# Shaping a minibinder against phosphinothricin acetyltransferase

The target is phosphinothricin acetyltransferase from Actinomycetes.

Target sequence: MQNARVIIDVRAGKEGDLPALLEIYNHHIRTGYATFDEVEVSLDDRRAWWATYAPVGSHRLIVAAEDGRVVGYATSSPYRAHPAFQRTVETSVYLAPDAMGQGIGGRLYDMLLAELGDTEAHHVVAAVALPNDASVALHLSRQFTVVGTFTGYAIKRGRRISSTWFERPVRM

Starting binder sequence: VSAPPGSTFAERYRALGIRPVAGADDFERFLDAVEAGTDDRYDREERRDYLRRMEILLEVFDDPEDADLLARVRAALEALR

This is the structural model for those sequences.
Amino acid sequence: MQNARVIIDVRAGKEGDLPALLEIYNHHIRTGYATFDEVEVSLDDRRAWWATYAPVGSHRLIVAAEDGRVVGYATSSPYRAHPAFQRTVETSVYLAPDAMGQGIGGRLYDMLLAELGDTEAHHVVAAVALPNDASVALHLSRQFTVVGTFTGYAIKRGRRISSTWFERPVRM
Amino acid sequence: VSAPPGSTFAERYRALGIRPVAGADDFERFLDAVEAGTDDRYDREERRDYLRRMEILLEVFDDPEDADLLARVRAALEALR
Repeated sequence: MQNARVIIDVRAGKEGDLPALLEIYNHHIRTGYATFDEVEVSLDDRRAWWATYAPVGSHRLIVAAEDGRVVGYATSSPYRAHPAFQRTVETSVYLAPDAMGQGIGGRLYDMLLAELGDTEAHHVVAAVALPNDASVALHLSRQFTVVGTFTGYAIKRGRRISSTWFERPVRM
Repeated sequence: VSAPPGSTFAERYRALGIRPVAGADDFERFLDAVEAGTDDRYDREERRDYLRRMEILLEVFDDPEDADLLARVRAALEALR
């Protein structure tokens, strides 16, 4: 039985979280296909990236910390820059490898989606690079529906990668 | 995502597809309110956080035409310590 006293704090991300967020993202650059990036990013890259989010509005960065250690994050970002998409966000979730399989992705999405409910955002889209049964299950569990699958449309390390795309309204 | 060369800060910010926080469509208008002490929408910590993010973006864009704006942001951050 897991110790029910382990505390997972889900909160807005802060500048001080960036070294941990950097390592989580660079881990996924080095391993697997959850990001299509192939070259690790710098702390300065993550500072600029973090600055594009805010503690209010439709573009959020939410972190999960286990006993003070950041173990995952979720973002809502512009789907595309064109003003026609100004009420559509694209979401992403990344976890540290030792935090997977503990429901932390669901906790991150619960806060992110609740926060988006008080914003002008209407619609959420998300892509899951395949295979990733855990992420597919996560999205279905948070009321996303499948739009479709782009087959072999991305390349990472010479391998063709498919993504399943999901959507949901911000407010159910 | 990038704006054309020679773009103003506001144009570059808009090109990222980031919508301003509700009711703040123009960062300079927000900064005016902070400087005047008339911003009621954010608490001190939120105000500092937003200014810090803008400081970072201005530093990353590194446009000489933004030097006065960056100085204003830094002064506002100092005043909010």

Every structure and outcome here comes from computational prediction, not from a laboratory measurement.

## Helix 3 and the loop after helix 1

What happens when the binder's helix 3 takes D49K and I56Q together?

The pair is predicted to diminish binding, so the starting design remains the parent sequence. There, binder Asp49 rests against target Pro55, and binder Ile56 against target Arg47, Trp50 and Ala51. Polar glutamine may suit that largely nonpolar patch poorly, but the variant cannot be placed reliably, and neither swap can be blamed alone.

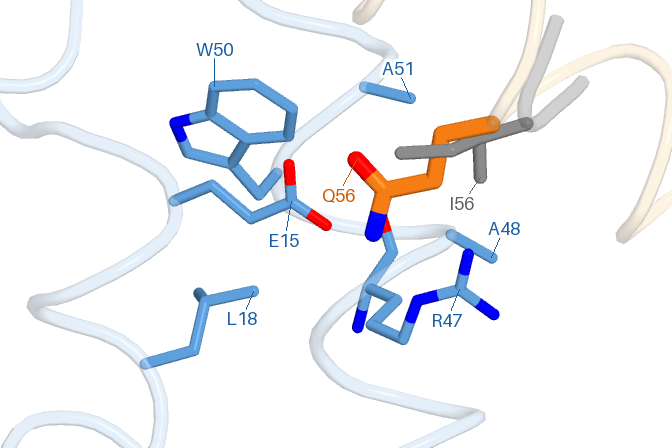
I56Q is shown near target Arg47, Trp50 and Ala51, with the old side chain gray, the new one orange and target residues blue. These views use one predicted model apiece and draw its polar contacts as dashes; only those that persist from model to model count as bonds in the text.

Does the loop swap R19K make a difference?

Predicted binding stays about level, and the swap is not kept. Binder Arg19 lies against target Gln86. Lysine preserves the positive charge, but the variant's placement is too uncertain to say whether it preserves the contact.

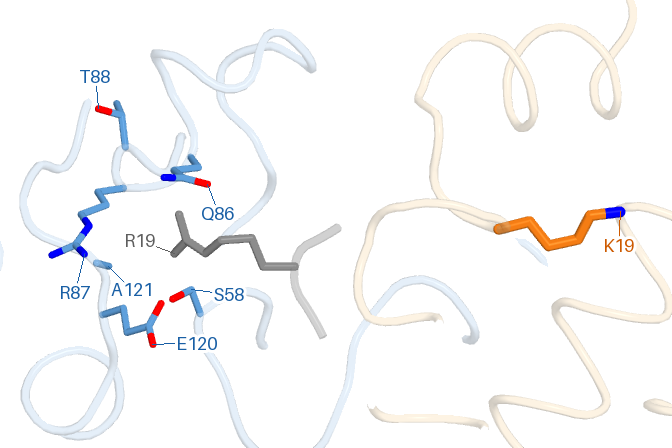
R19K is shown with target Gln86, Arg87 and Glu120.

What about reversing a charge in helix 3 with R52D?

This step is predicted to leave binding much as it is, so the parent sequence stands. Binder Arg52 forms a salt bridge with target Glu15 and touches Trp50, but sits near the target's positive Arg47. Aspartate finds no lasting partner. The binder shifts, bringing its Phe9 to target Asp45, Ala48 and Trp49 while its Ile18 and Asp49 leave target Thr52 and Pro55. The gains and losses may cancel.

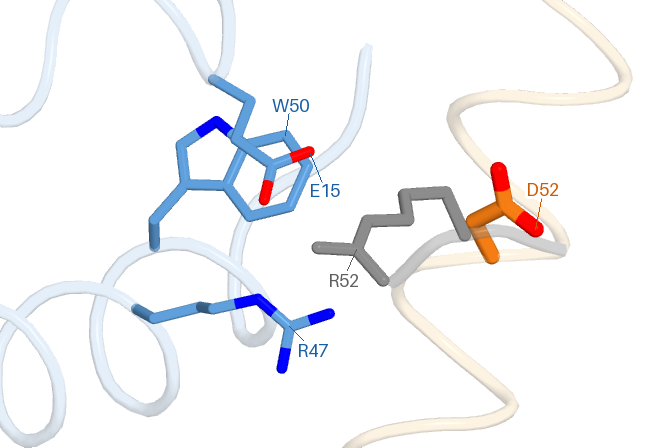
R52D is shown with target Glu15, Arg47 and Trp50.

## Helix 1 and the binder's loops

How does the design fare with L16S in helix 1 and A24D in a loop?

Together they are predicted to boost binding greatly, and both enter the parent sequence. Binder Leu16 only grazes target Thr52 and Pro78, serine only grazes target Ala81, and position 24 has no persistent contact before or after.

The binder also settles differently. Its Ile18 leaves target Thr52, while its Phe9 gains a backbone hydrogen bond to target Asp45 and nestles against Ala48 and Trp49. This repositioning may help, but R52D brings the same Phe9 contacts without a net benefit, so they do not fully explain the result.

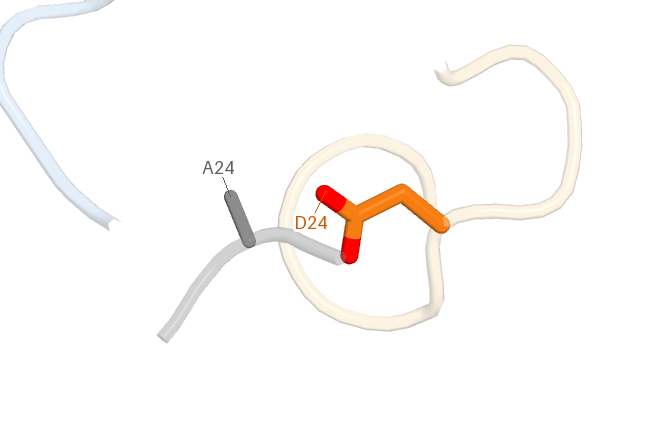
A24D is shown with no target residue near enough to draw.

What follows from F9M in helix 1 with the loop swap Y42I?

The model predicts that they diminish binding, and both are dropped. Methionine keeps binder Phe9's contacts with target Asp45, Ala48 and Trp49 but misses Thr52. Binder Tyr42 leans on target Val56, whereas isoleucine only brushes Pro55 and Val56. Binder Arg52 also loses target Trp50. Looser packing at either swapped site could be responsible.

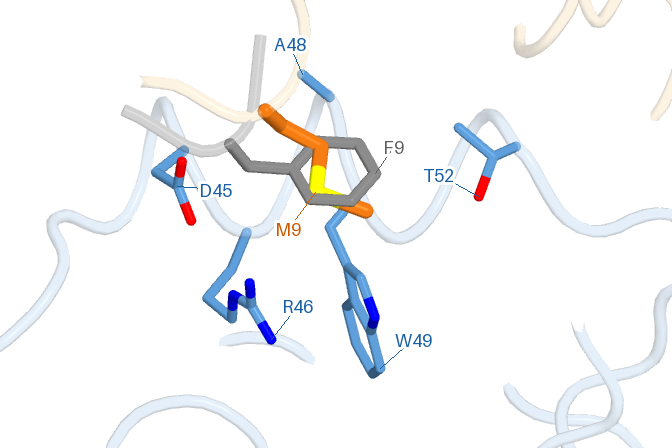
F9M is shown with target Asp45, Ala48, Trp49 and Thr52.

And if F9L comes with the loop swap D26N?

This combination is predicted to diminish binding and is set aside. Binder Leu9 reaches target Ala48 and Trp49 but lacks the Thr52 contact and the hydrogen bond to Asp45. Elsewhere, binder Arg12 loses its salt bridge to target Asp37, and binder Arg52 leaves target Trp50. Position 26 holds no stable contact in either form, which points toward F9L without isolating it.

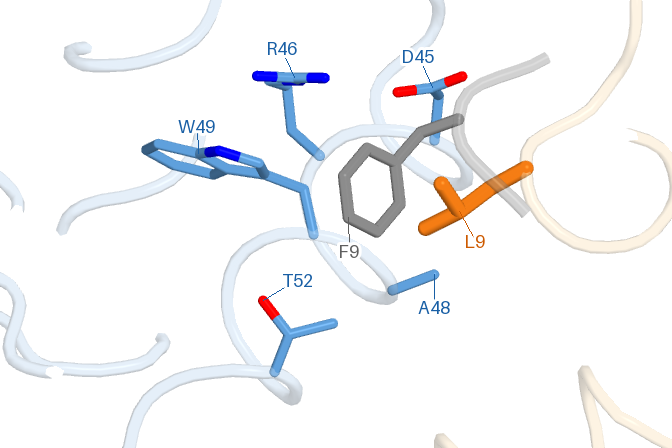
F9L is shown beside target Asp45, Ala48, Trp49 and Thr52.

What does F9A do on its own?

It is predicted to diminish binding, so Phe9 stays. Alanine retains the backbone hydrogen bond to target Asp45 and the contact with Trp49, but no longer reaches Ala48 or Thr52. Binder Ile18 also parts from target Pro78. Because the backbone bond survives, the phenyl ring itself seems to matter, probably by covering neighboring turns of the target helix.

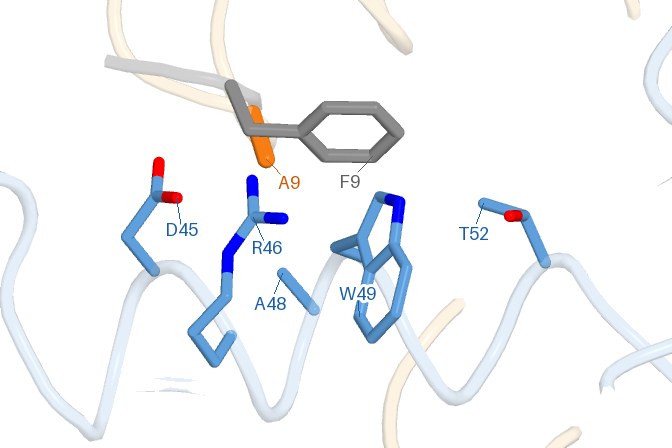
F9A is shown with target Asp45, Ala48, Trp49 and Thr52.

## Around the target's Thr52 and Val56

What comes of pairing Y42F with R52N in helix 3?

The step is predicted to boost binding, and both swaps join the parent sequence. Without tyrosine's hydroxyl, binder Phe42 lies against target Pro55 as well as Val56. Binder Asn52 trades the salt bridge with target Glu15 for a hydrogen bond, gives up Trp50, and removes a positive charge from beside target Arg47. Better nonpolar packing, less repulsion or both could contribute.

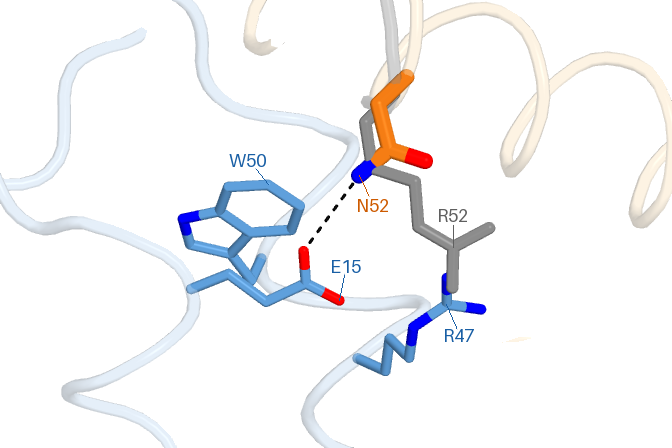
R52N is shown with target Glu15, Arg47 and Trp50.

How do P5S, in the binder's opening loop, and F9L compare with this parent sequence?

They are predicted to diminish binding, and neither is retained. Position 5 has no regular partner with either residue. The binder moves, leaving its Leu9 against target Asp45 and Ala48, without the backbone hydrogen bond or the Trp49 and Thr52 contacts. Binder Arg12 and Ile18 lose target Asp37 and Pro78, respectively. This fits an anchoring role for Phe9, though removing a rigid proline may also count.

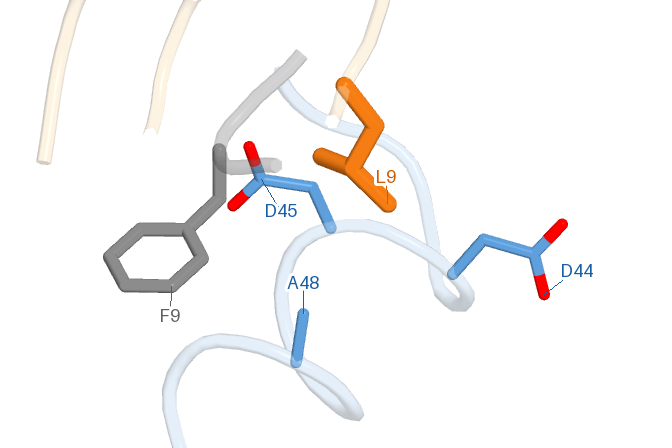
F9L is shown with target Asp44, Asp45 and Ala48.

What if the helix 1 neighbors change together, as R12H and Y13Q?

The two swaps are predicted to diminish binding, leaving the parent sequence as it is. Histidine, shorter and mostly uncharged, does not replace binder Arg12's salt bridge with target Asp37. Glutamine only skims target Thr52, where binder Tyr13 rests. A new hydrogen bond from binder Asp26 to the backbone of target Gly57 apparently does not compensate.

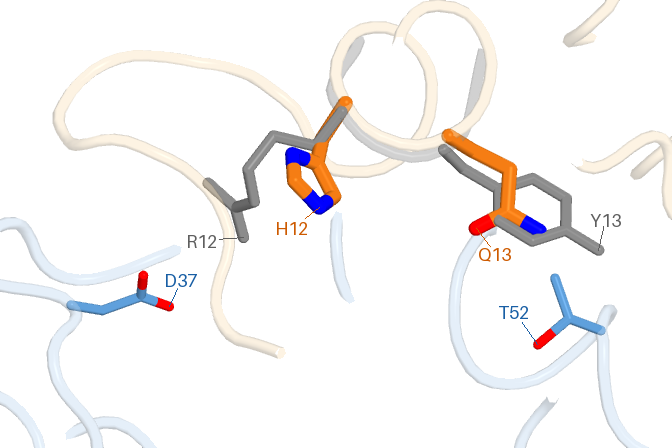
R12H and Y13Q are shown with target Asp37 and Thr52.

What is the effect of restoring the hydroxyl with F42Y?

By itself, this swap is predicted to diminish binding, so Phe42 remains. Binder Tyr42 keeps target Val56 but loses Pro55, suggesting that this nonpolar loop surface prefers a plain ring. The step isolates a benefit of Phe42, while leaving the contribution of Asn52 open.

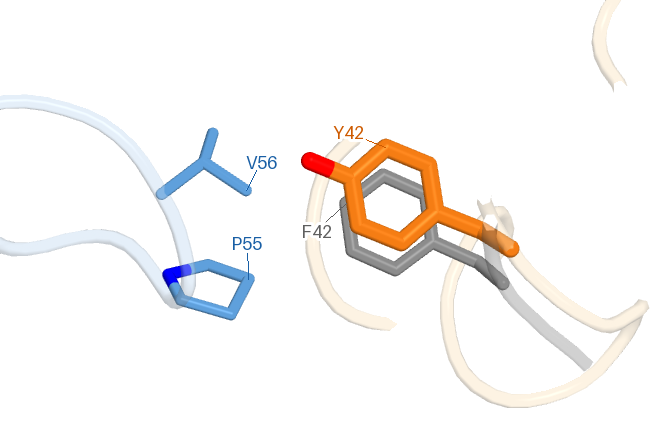
F42Y is shown with target Pro55 and Val56.

How does the binder respond to Y13L?

Its predicted binding is essentially unchanged, and the parent sequence keeps Tyr13. Leucine makes only glancing contact with target Thr52, so tyrosine's fuller packing seems dispensable. That hints that losing Arg12 is the costlier part of R12H with Y13Q, although leucine and polar glutamine need not behave alike.

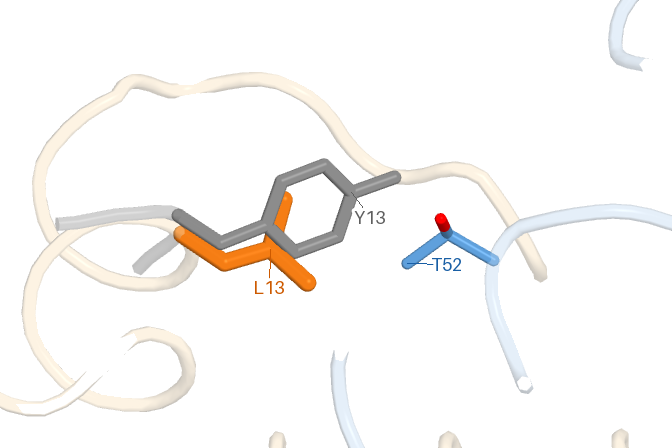
Y13L is shown beside target Thr52.

## Helix 3 and the Ile18 loop

What does Y50L do in helix 3?

It is predicted to boost binding by a large margin and becomes part of the parent sequence. Binder Tyr50 touches target Ala54, Pro55 and Val56, whereas leucine keeps only Val56. Binder Asp24 now meets target Glu120 and hydrogen-bonds to its backbone, despite their like charges. Meanwhile, binder Phe42 loses target Pro55, and binder Asn52 and Arg53 lose hydrogen bonds to target Glu15 and the Gly13 backbone, respectively.

The smaller side chain may let the binder seat more comfortably, but this mixed exchange of contacts does not explain the size of the gain.

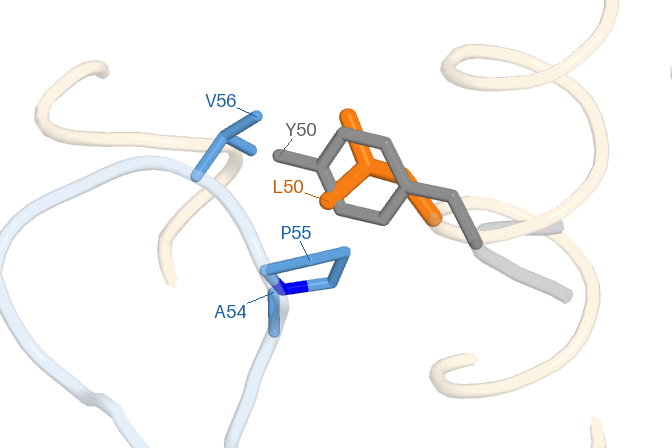
Y50L is shown with target Ala54, Pro55 and Val56.

And D49P, next door in the same helix?

Proline is predicted to diminish binding sharply and is not adopted. Binder Asp49 has only a faint contact with target Pro55, and the variant has no dependable placement. Proline lacks the backbone hydrogen-bond donor that a helix relies on, so distortion of helix 3 is a likelier cause than the loss of that contact.

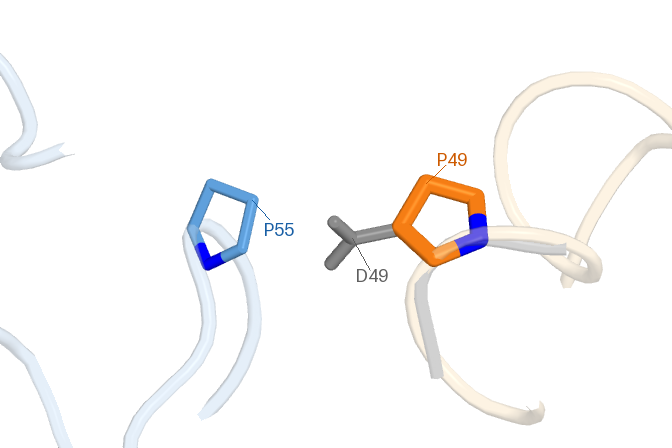
D49P is shown near target Pro55.

What happens when I18Y puts a ring in the loop after helix 1?

The swap is predicted to diminish binding greatly, so Ile18 stays. Both side chains lie against target Pro78, Arg80 and Ala81, but with tyrosine, binder Leu57 and Val60 lose target Ala48. The bulkier ring may hold its own site while levering helix 3 away.

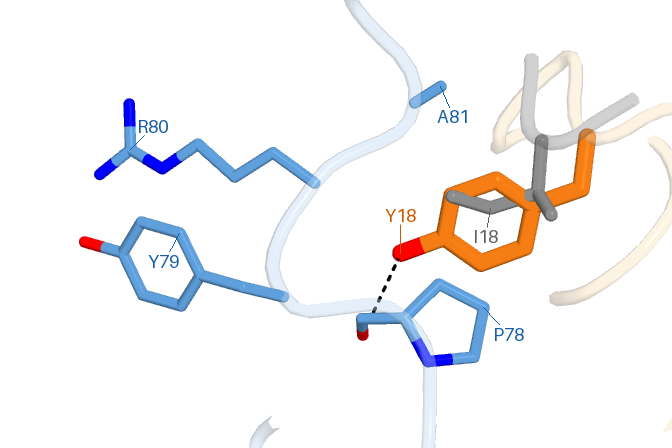
I18Y is shown with target Pro78, Tyr79, Arg80 and Ala81.

What about I18E combined with L57S in helix 3?

These swaps are predicted to diminish binding severely, and neither is carried forward. In the parent sequence, binder Ile18 covers target Pro78, Arg80 and Ala81, and binder Leu57 covers target Ala48 and Thr52. No trustworthy arrangement emerges for the variant. Losing hydrophobic packing is a plausible cause, but the effects of the swaps cannot be separated.

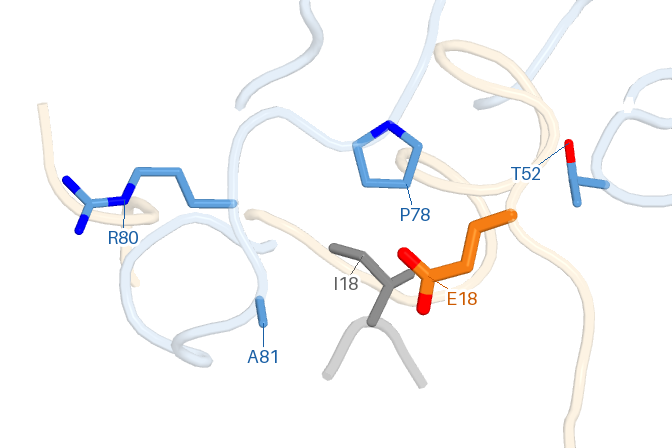
I18E is shown with target Thr52, Pro78, Arg80 and Ala81.

## The whole interface

Which design ranks highest?

It carries L16S, A24D, Y42F, Y50L and R52N, which together are predicted to boost binding greatly over the start.

Final binder sequence: VSAPPGSTFAERYRASGIRPVAGDDDFERFLDAVEAGTDDRFDREERRDLLNRMEILLEVFDDPEDADLLARVRAALEALR

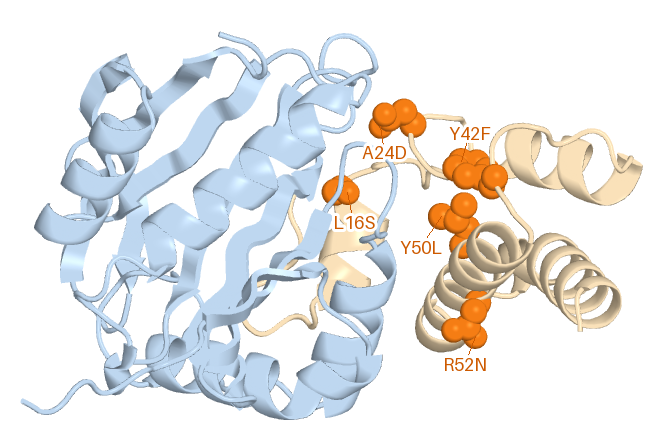
The final complex shows the target in pale blue and the binder in pale orange, with side chains that differ from the start as orange spheres.

What does this target want from a binder?

The predictions favor nonpolar cover for the target helix running from Asp45 to Thr52. Binder Phe9 spans target Ala48, Trp49 and Thr52, while binder Ile56, Leu57 and Val60 also lie along that helix. At the target's loops, the favored binder residues are a compact, hydrophobic Ile18 by Arg80 and Ala81, and Phe42 and Leu50, rather than tyrosines, against Val56.

Polar contacts complete the modelled interface. Binder Arg12 pairs with target Asp37, and binder Arg53, never varied here, hydrogen-bonds to the backbone of target Trp50 and Tyr53. Binder Asp24, introduced only together with Ser16, bonds to target Ser58 and the Glu120 backbone. Binder positions 13, 19 and 52 appear more tolerant of change.

The predictions argue against shrinking binder Phe9, putting a bulky ring at position 18 or placing proline at position 49 in helix 3. With less certainty, because the swaps come in pairs, they also disfavor removing Arg12's charge or making Ile18, Ile56 or Leu57 polar.